Target, a bacterial response regulatory domain-containing protein: MEIVTENKNTKSAILFVDDESIILMSMKSQVKQHFGEQFKYLTADSAIEAWDLLQELEEEGKSVSVIITDWSMPGMNGDEFLRKVHKSYPNIEKVIITGFADQKSVDNLNSEIGPIACLKKPWDEEELISTISQAIHD

Starting minibinder, 71 residues: SHFSAADALRLYFGMQFLRIIQRNPDIDPDERREYLEFLYKLFTELRKVSDDKARMQAIIRQVERALRALQ

Modelled complex:
């Protein structure tokens, strides 16, 4: 399988999902500072908004390289969200960053659709960048 | 006071983000303004629930000074 290089003159996106605005802005700022103009940087404040954005991007012929999502969110939690993402967009790399998650639930998700990197809040900037770099450069 | 554990995390990340903005000269001025305006709103909301309103006001004034410096 070769990498699809559909040249629509558009950058791939990194999508951040978290119901806390300051978390979104902090992650986006750190990641954008490191990767610069290589990607589009998109945020969603819920799994539902993130899902709608993924569908909109697909309709526009745009791709997402990595989703970084919180686990505990009002409405749809990150595990349900990532299962949906895996089913419809299996090639999007997936990362969890969370302050709290049940370890058994994380292990179950990882065994079903993994491997998925899992980081804790507050995060180490270098660890976040390294994790995304590894996911993008698979 | 209604300063929750979630509010404590918001304050922590808000202050961390402010330091990142202030230490990074390469942030586009329009982006820097957007970030500082976001922080102004965040800290203003936290002041409403904080037991230490003087501390929050000092932080808010720090953000205001940074915004004025962009003009």
């Amino acid at each position: 399988m070769e990498i699809v290089t559909e040249n629509k003159n558009t950058k791939s996106a990194i999508l951040f999902v978290d119901d806390e605005s300051i978390i979104l802005m902090s992650m986006k700022s750190q990641v954008k500072q490191h990767f610069g103009e290589q990607f589009k940087y998109l945020t969603a404040d819920s799994a539902i908004e993130a899902w709608d954005l993924l569908q909109e991007l697909e309709e526009e012929g745009k791709s997402v390289s990595v989703i970084i999502t919180d686990w505990s969110m009002p409405g749809m939690n990150g595990d349900e969200f990532l299962r949906k993402v895996h089913k419809s967009y299996p090639n999007i790399e997936k990362v969890i960053i969370t302050g709290f998650a049940d370890q058994k639930s994380v292990d179950n998700l990882n065994s079903e659709i993994g491997p998925i990197a899992c980081l804790k809040k507050p995060w180490d900037e270098e660890e976040l960048i390294s994790t995304i770099s590894q996911a993008i450069h698979d | 006071s209604h300063f929750s554990a979630a509010d404590a995390l918001r304050l922590y990340f808000g202050m961390q983000f402010l330091r990142i903005i202030q230490r990074n000269p390469d942030i586009d001025p329009d982006e820097r303004r957007e970030y500082l305006e976001f922080l102004y709103k965040l800290f203003t909301e936290l002041r409403k629930v904080s037991d230490d309103k003087a501390r929050m006001q000092a932080i808010i004034r720090q953000v205001e000074r940074a915004l004025r410096a962009l003009q």

The target site centres on a helix bearing hydrophobic Ile22, Ile23 and Met25 among polar Ser21, Ser26, Ser29, Gln30, Lys32 and Gln33. It also takes in Glu20 and the stretch from Lys121 to Glu125. All structures and binding outcomes here are computed, and none has been tested by experiment. Each swap is made in the binder, on the best design so far, called the baseline.

Does G14W, in helix 1, strengthen binding? No, predicted binding gets weaker, and the start remains the baseline. Neither design docks reliably, so contacts cannot explain why tryptophan fares worse than glycine.

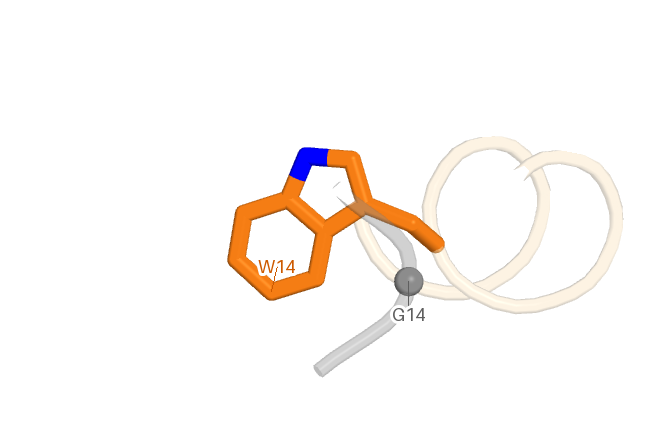
G14W, with the old binder laid onto the new pose, has the old side chain gray and the new one orange, while target residues, blue in other close-ups, are too distant to draw. Dashes in these pictures mark polar contacts in a single prediction; the text goes by what most predictions agree on, which may be fewer bonds.

Any binding penalty from Y12I, in helix 1? None is predicted, and no bonus either. The binder finds no settled position with either the aromatic ring or the branched chain, and Tyr12 stays.

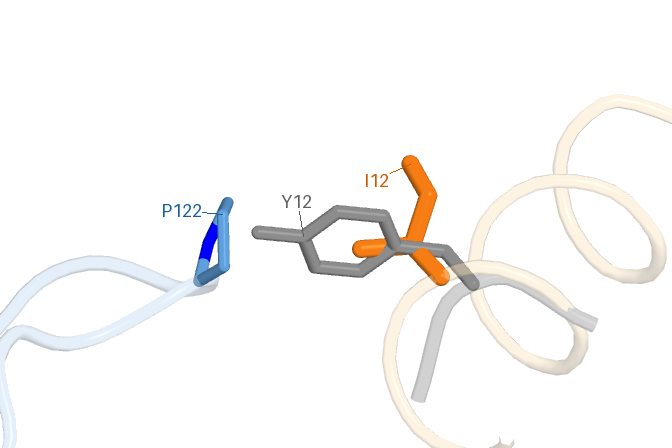
Y12I with target Pro122.

Does Y12R favour binding or disfavour it? The prediction disfavours it, so it is dropped. The swap adds a positive charge, but with placement still uncertain, no contact can be blamed.

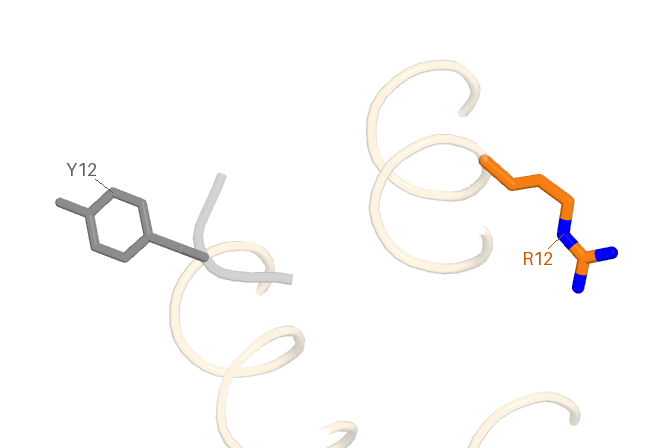
Y12R, with the old binder laid onto the new pose and no target residue nearby.

How do A5P and F17T, both in helix 1, change binding? They boost predicted binding and form the new baseline, which has a defined pose. Binder Pro5 makes no consistent contact, while Thr17 grazes target Ile22, Met25, Ser26 and Ser29. A smaller residue at 17 may let the helix settle, though neither swap is tested alone.

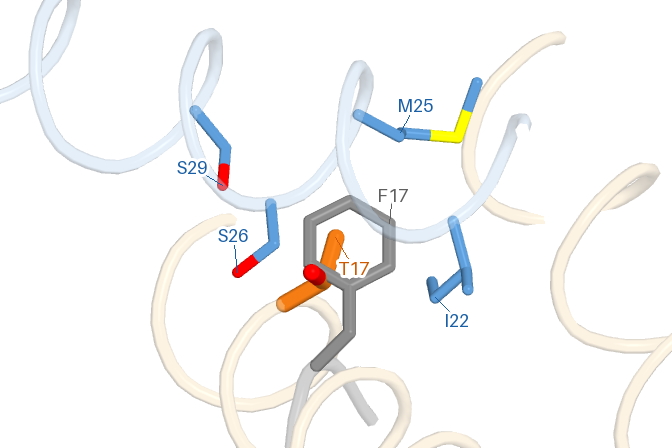
F17T with target Ile22, Met25, Ser26 and Ser29.

Tighter or looser binding after R10K and I20S? Looser, by prediction, and both are discarded. In the baseline's first helix, Arg10 forms a salt bridge with target Glu20, and Ile20 rests against target Ser29, Gln30 and Gln33. The new design has no dependable pose, perhaps because lysine has less reach or serine offers less packing surface.

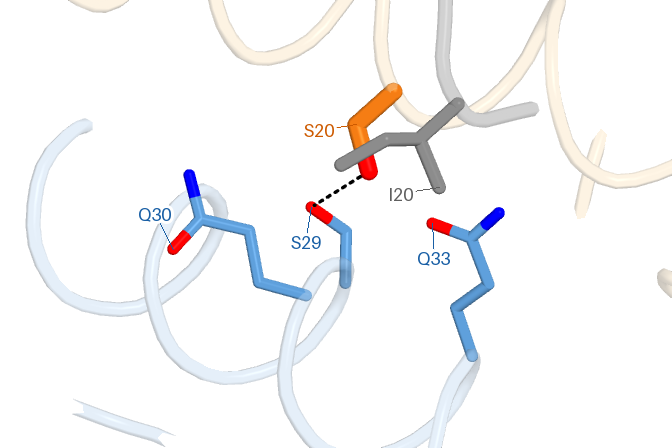
I20S with target Ser29, Gln30 and Gln33.

What consequence do F38K and L39Y, in helix 2, have for binding? Modelled binding becomes much weaker, so neither is kept. Binder Phe38 had covered target Ser21, Ile22 and Met25, with binder Leu39 brushing Ile22, and now the docking is uncertain. A charge on that largely hydrophobic patch could be costly, as could the bulkier tyrosine.

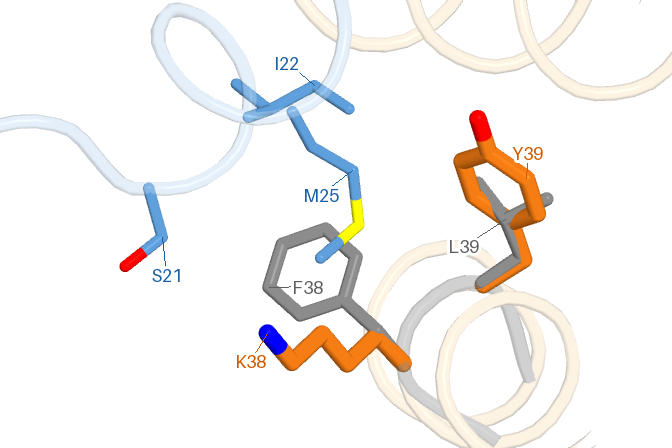
F38K and L39Y, laid onto the earlier pose, with target Ser21, Ile22 and Met25.

Does F38H strengthen binding? No, predicted binding stays about the same, and Phe38 remains. Histidine keeps the packing against target Met25 and hydrogen-bonds to Ser21 but gives up Ile22, plausibly an even trade.

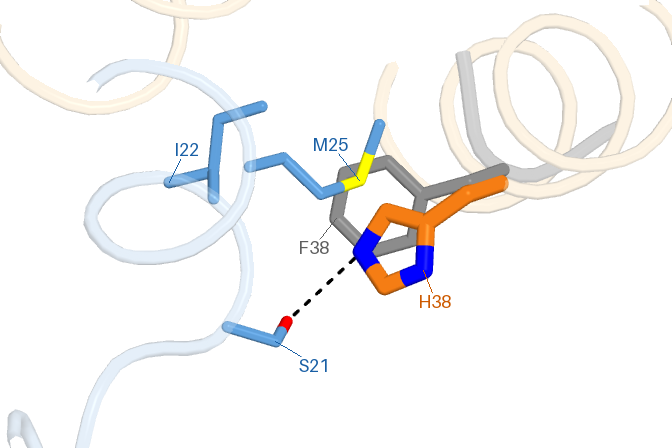
F38H with target Ser21, Ile22 and Met25.

Any binding penalty from R23M and F38W? Yes, a predicted penalty, and the baseline holds. Binder Arg23, in helix 1, had only skimmed target Gln33, whereas Phe38 sat against the target's Ile22 and Met25 patch. The pose becomes unreliable. Tryptophan may be too large there, but the lost charge could also matter.

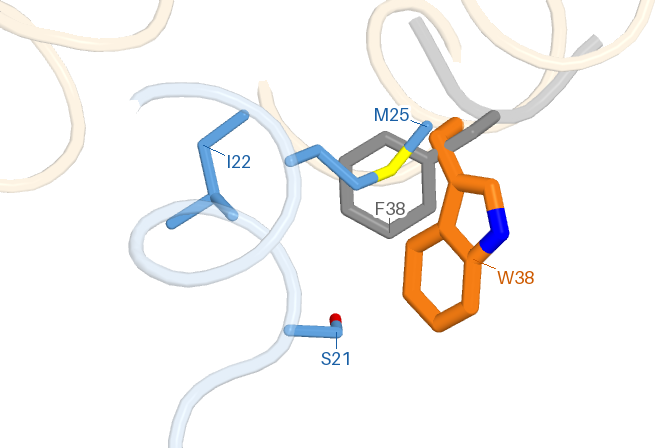
F38W with target Ser21, Ile22 and Met25.

Do R10W and Y35R favour binding or disfavour it? They strongly disfavour it in the model and are dropped. Tryptophan cannot reproduce binder Arg10's salt bridge to target Glu20, and arginine puts a charge where Tyr35, in helix 2, lay against target Met25. Either could explain why no clear pose survives.

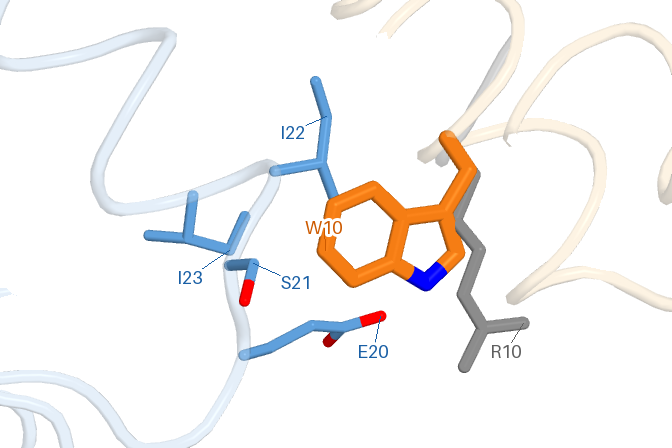
R10W, laid onto the earlier pose, with target Glu20, Ser21, Ile22 and Ile23.

How do T17L, I20V and F38H change binding? They boost computed binding, and all enter the baseline. Binder Leu17 packs against target Met25, which threonine only grazed. Val20 keeps target Ser29 but lets go of Gln30 and Gln33, while His38 hydrogen-bonds to target Ser21 and covers Ile22 and Met25. Since F38H alone was neutral, firmer hydrophobic packing at 17 is a plausible but unproven cause.

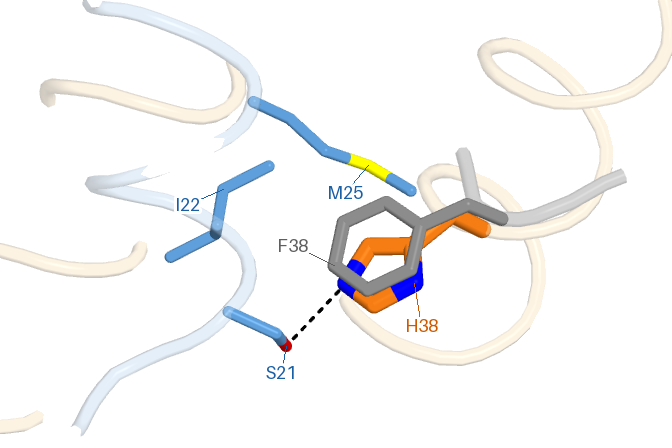
F38H alongside target Ser21, Ile22 and Met25.

Tighter or looser binding after Q71N? Neither, really, in the prediction. The binder's last residue has no lasting contact with the target as either amide, and Gln71 stays.

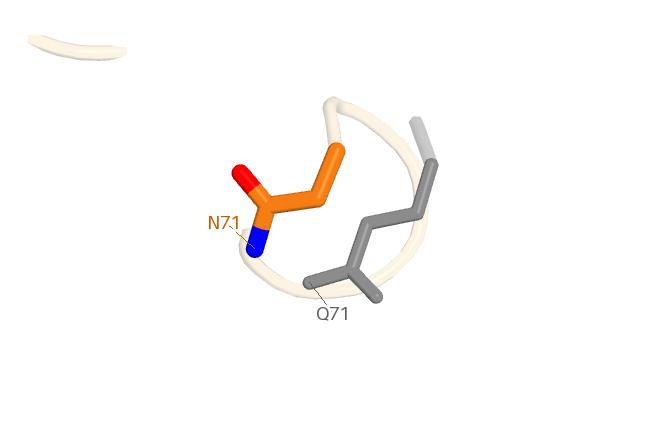
Q71N, with no target residue close enough to draw.

What consequence does E34D have for binding? Essentially none is predicted, so Glu34 is retained in helix 2. The shorter aspartate only brushes target Met25, where glutamate packed against it, suggesting that this contact contributes little.

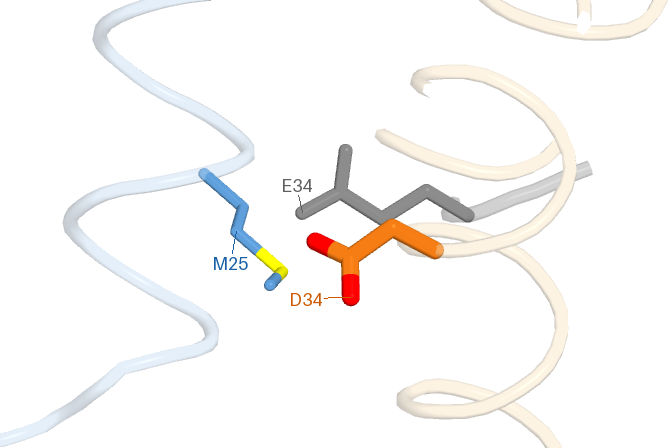
E34D with target Met25.

Do I27M and L42K strengthen binding? No, predicted binding gets weaker, and both are set aside. Binder loop position 27 makes no steady contact either way. In helix 2, Lys42 keeps leucine's contact with target Ile22 and adds a salt bridge to Glu20, while binder Arg23 gains packing against target Gln33. These apparent gains do not explain the decline.

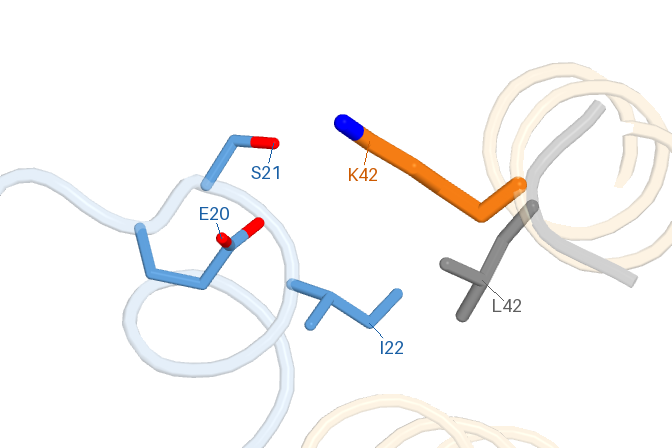
L42K with target Glu20, Ser21 and Ile22.

Any binding penalty from G14F and Y35L? Yes, a large predicted one, and neither carries forward. Binder Gly14 had just reached target Ile22, and Tyr35 had spanned target Met25 and Ser29, but the new design cannot be placed reliably. Phenylalanine may crowd a close approach, and leucine may not replace the broad ring.

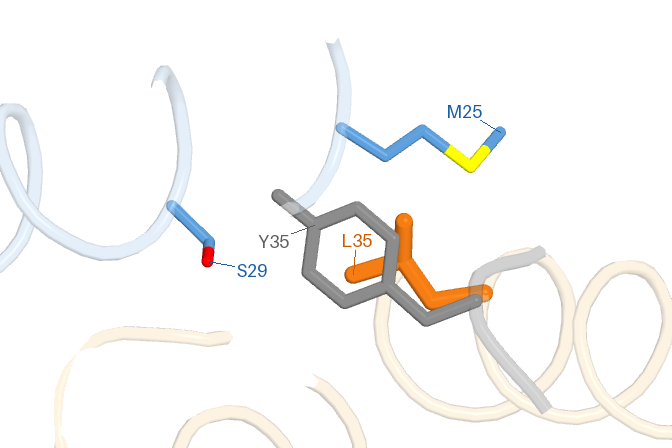
Y35L, laid onto the earlier pose, with target Met25 and Ser29.

Do L9I and H38F favour binding or disfavour it? The prediction heavily disfavours them, leaving the baseline unchanged. In helix 1, Leu9 leaned on target Pro122, whereas Ile9 merely grazes target Ile23. Phe38 preserves the packing but loses the hydrogen bond to target Ser21. Phenylalanine and histidine were comparable earlier, which casts suspicion on the beta-branched isoleucine, although the binder has changed since then.

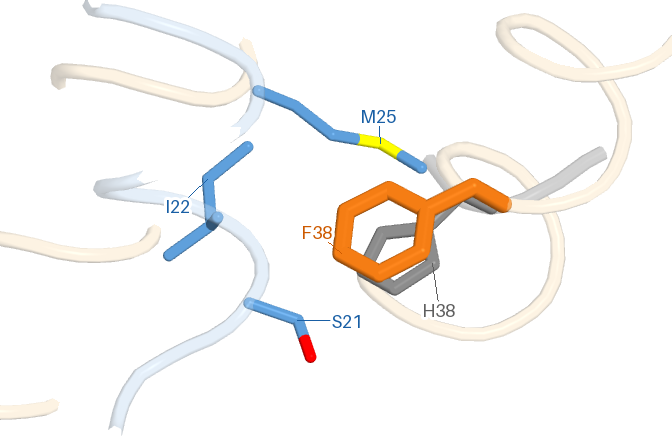
H38F with target Ser21, Ile22 and Met25.

How do L9E and M56L change binding? They boost modelled binding and join the baseline. Binder Glu9 leaves target Pro122 to lie against Ile23 and Lys121, forming a salt bridge with the lysine. Binder Tyr12 also gains a hydrogen bond to the backbone of target Trp123, and Phe13 gains target Ile22. Position 56, in helix 3, has no stable contact before or after, so charge pairing is the likelier cause, though it is not isolated.

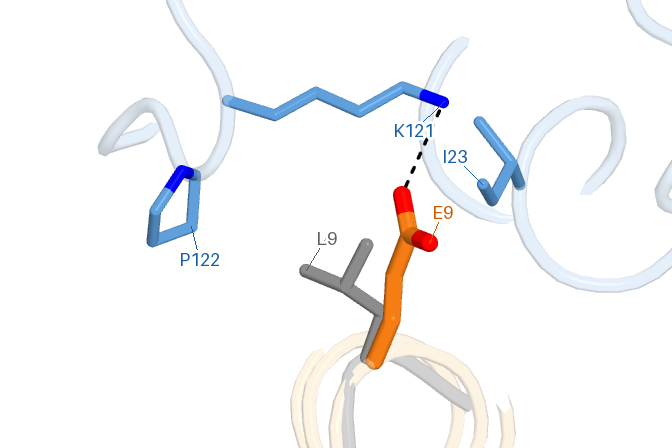
L9E with target Ile23, Lys121 and Pro122.

Tighter or looser binding after E31W and H38S, both in helix 2? Far looser, as computed, and both are rejected. The swaps remove the charge that paired binder Glu31 with target Lys32 and the ring that met target Ser21, Ile22 and Met25. Either loss might account for the now uncertain docking.

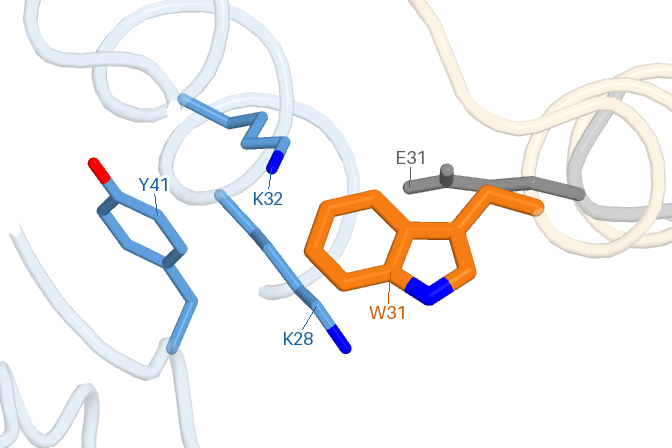
E31W with target Lys28, Lys32 and Tyr41.

What consequence do F13L and G14A, in helix 1, have for binding? Predicted binding becomes much weaker, so the baseline stands. Binder Phe13 reached target Ile22, Ile23, Ser26, Pro122 and Trp123, of which leucine keeps only Ile23 and Trp123. Ala14, like glycine, skims target Ile22. Binder Glu9 also stops packing against target Ile23, and Arg10 against target Glu20 and Ile22. Losing the ring, or adding a methyl at 14, may unseat the helix.

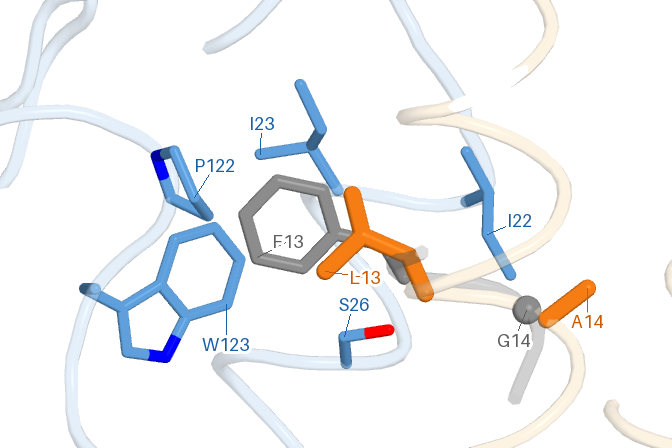
F13L and G14A with target Ile22, Ile23, Ser26, Pro122 and Trp123.

Does H38L strengthen binding? Yes, it strengthens predicted binding and is kept. Leucine nestles against target Ser21, Ile22 and Met25 without histidine's hydrogen bond. The gain comes even though binder Phe13 loses its packing with target Ile22, and binder Glu34 with target Met25. An aliphatic side chain may fit this patch better than a ring.

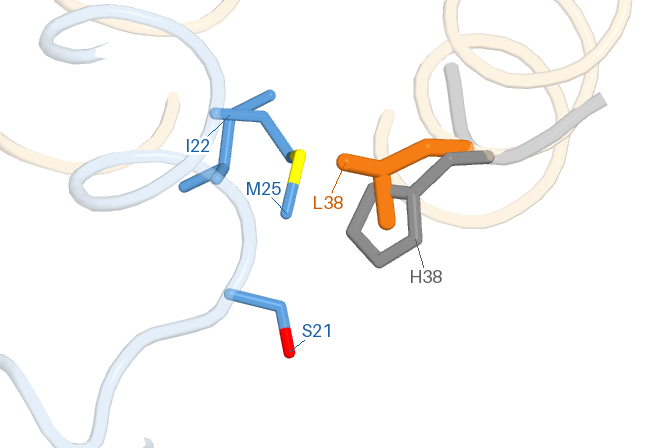
H38L with target Ser21, Ile22 and Met25.

That design is the best overall, with far better predicted binding than the start. It carries A5P, L9E, F17L, I20V, F38L and M56L.

Final sequence: SHFSPADAERLYFGMQLLRVIQRNPDIDPDERREYLELLYKLFTELRKVSDDKARLQAIIRQVERALRALQ

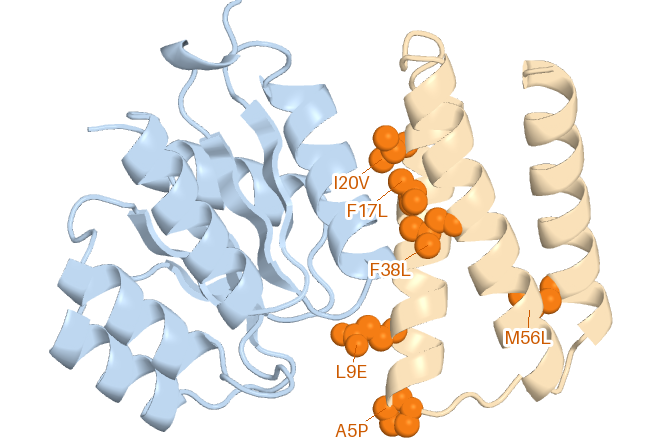
The final complex has the target in pale blue, the binder in pale orange and side chains that differ from the start as orange spheres.

Against this target, the predictions favour a hydrophobic centre bordered by matching charges. In the centre, binder Leu17, Tyr35, Leu38 and Leu42 together cover target Ile22 and Met25, while aromatic Phe13 spans from target Ile23 and Ser26 to the Lys121 to Trp123 loop. The clearest evidence is at position 38, where leucine beats histidine and histidine roughly matches phenylalanine. Compact Val20 suffices against target Ser29.

Around the edge, the final model pairs acidic binder Glu9 and Glu31 with target Lys121 and Lys32, and basic binder Arg10 and Arg23 with target Glu20 and Glu125. Binder Tyr12 hydrogen-bonds to the backbone of target Trp123, and binder Asn24 and Ile27 rest on target Gln33.

The predictions favour keeping glycine at binder position 14, since every design that enlarges it fares worse. They also argue against arginine at 12, shrinking Phe13, replacing Arg10, Glu31 or Tyr35, and putting lysine, serine or tryptophan at 38, although most of these warnings come from paired swaps. An extra salt bridge or hydrogen bond does not by itself ensure better predicted binding.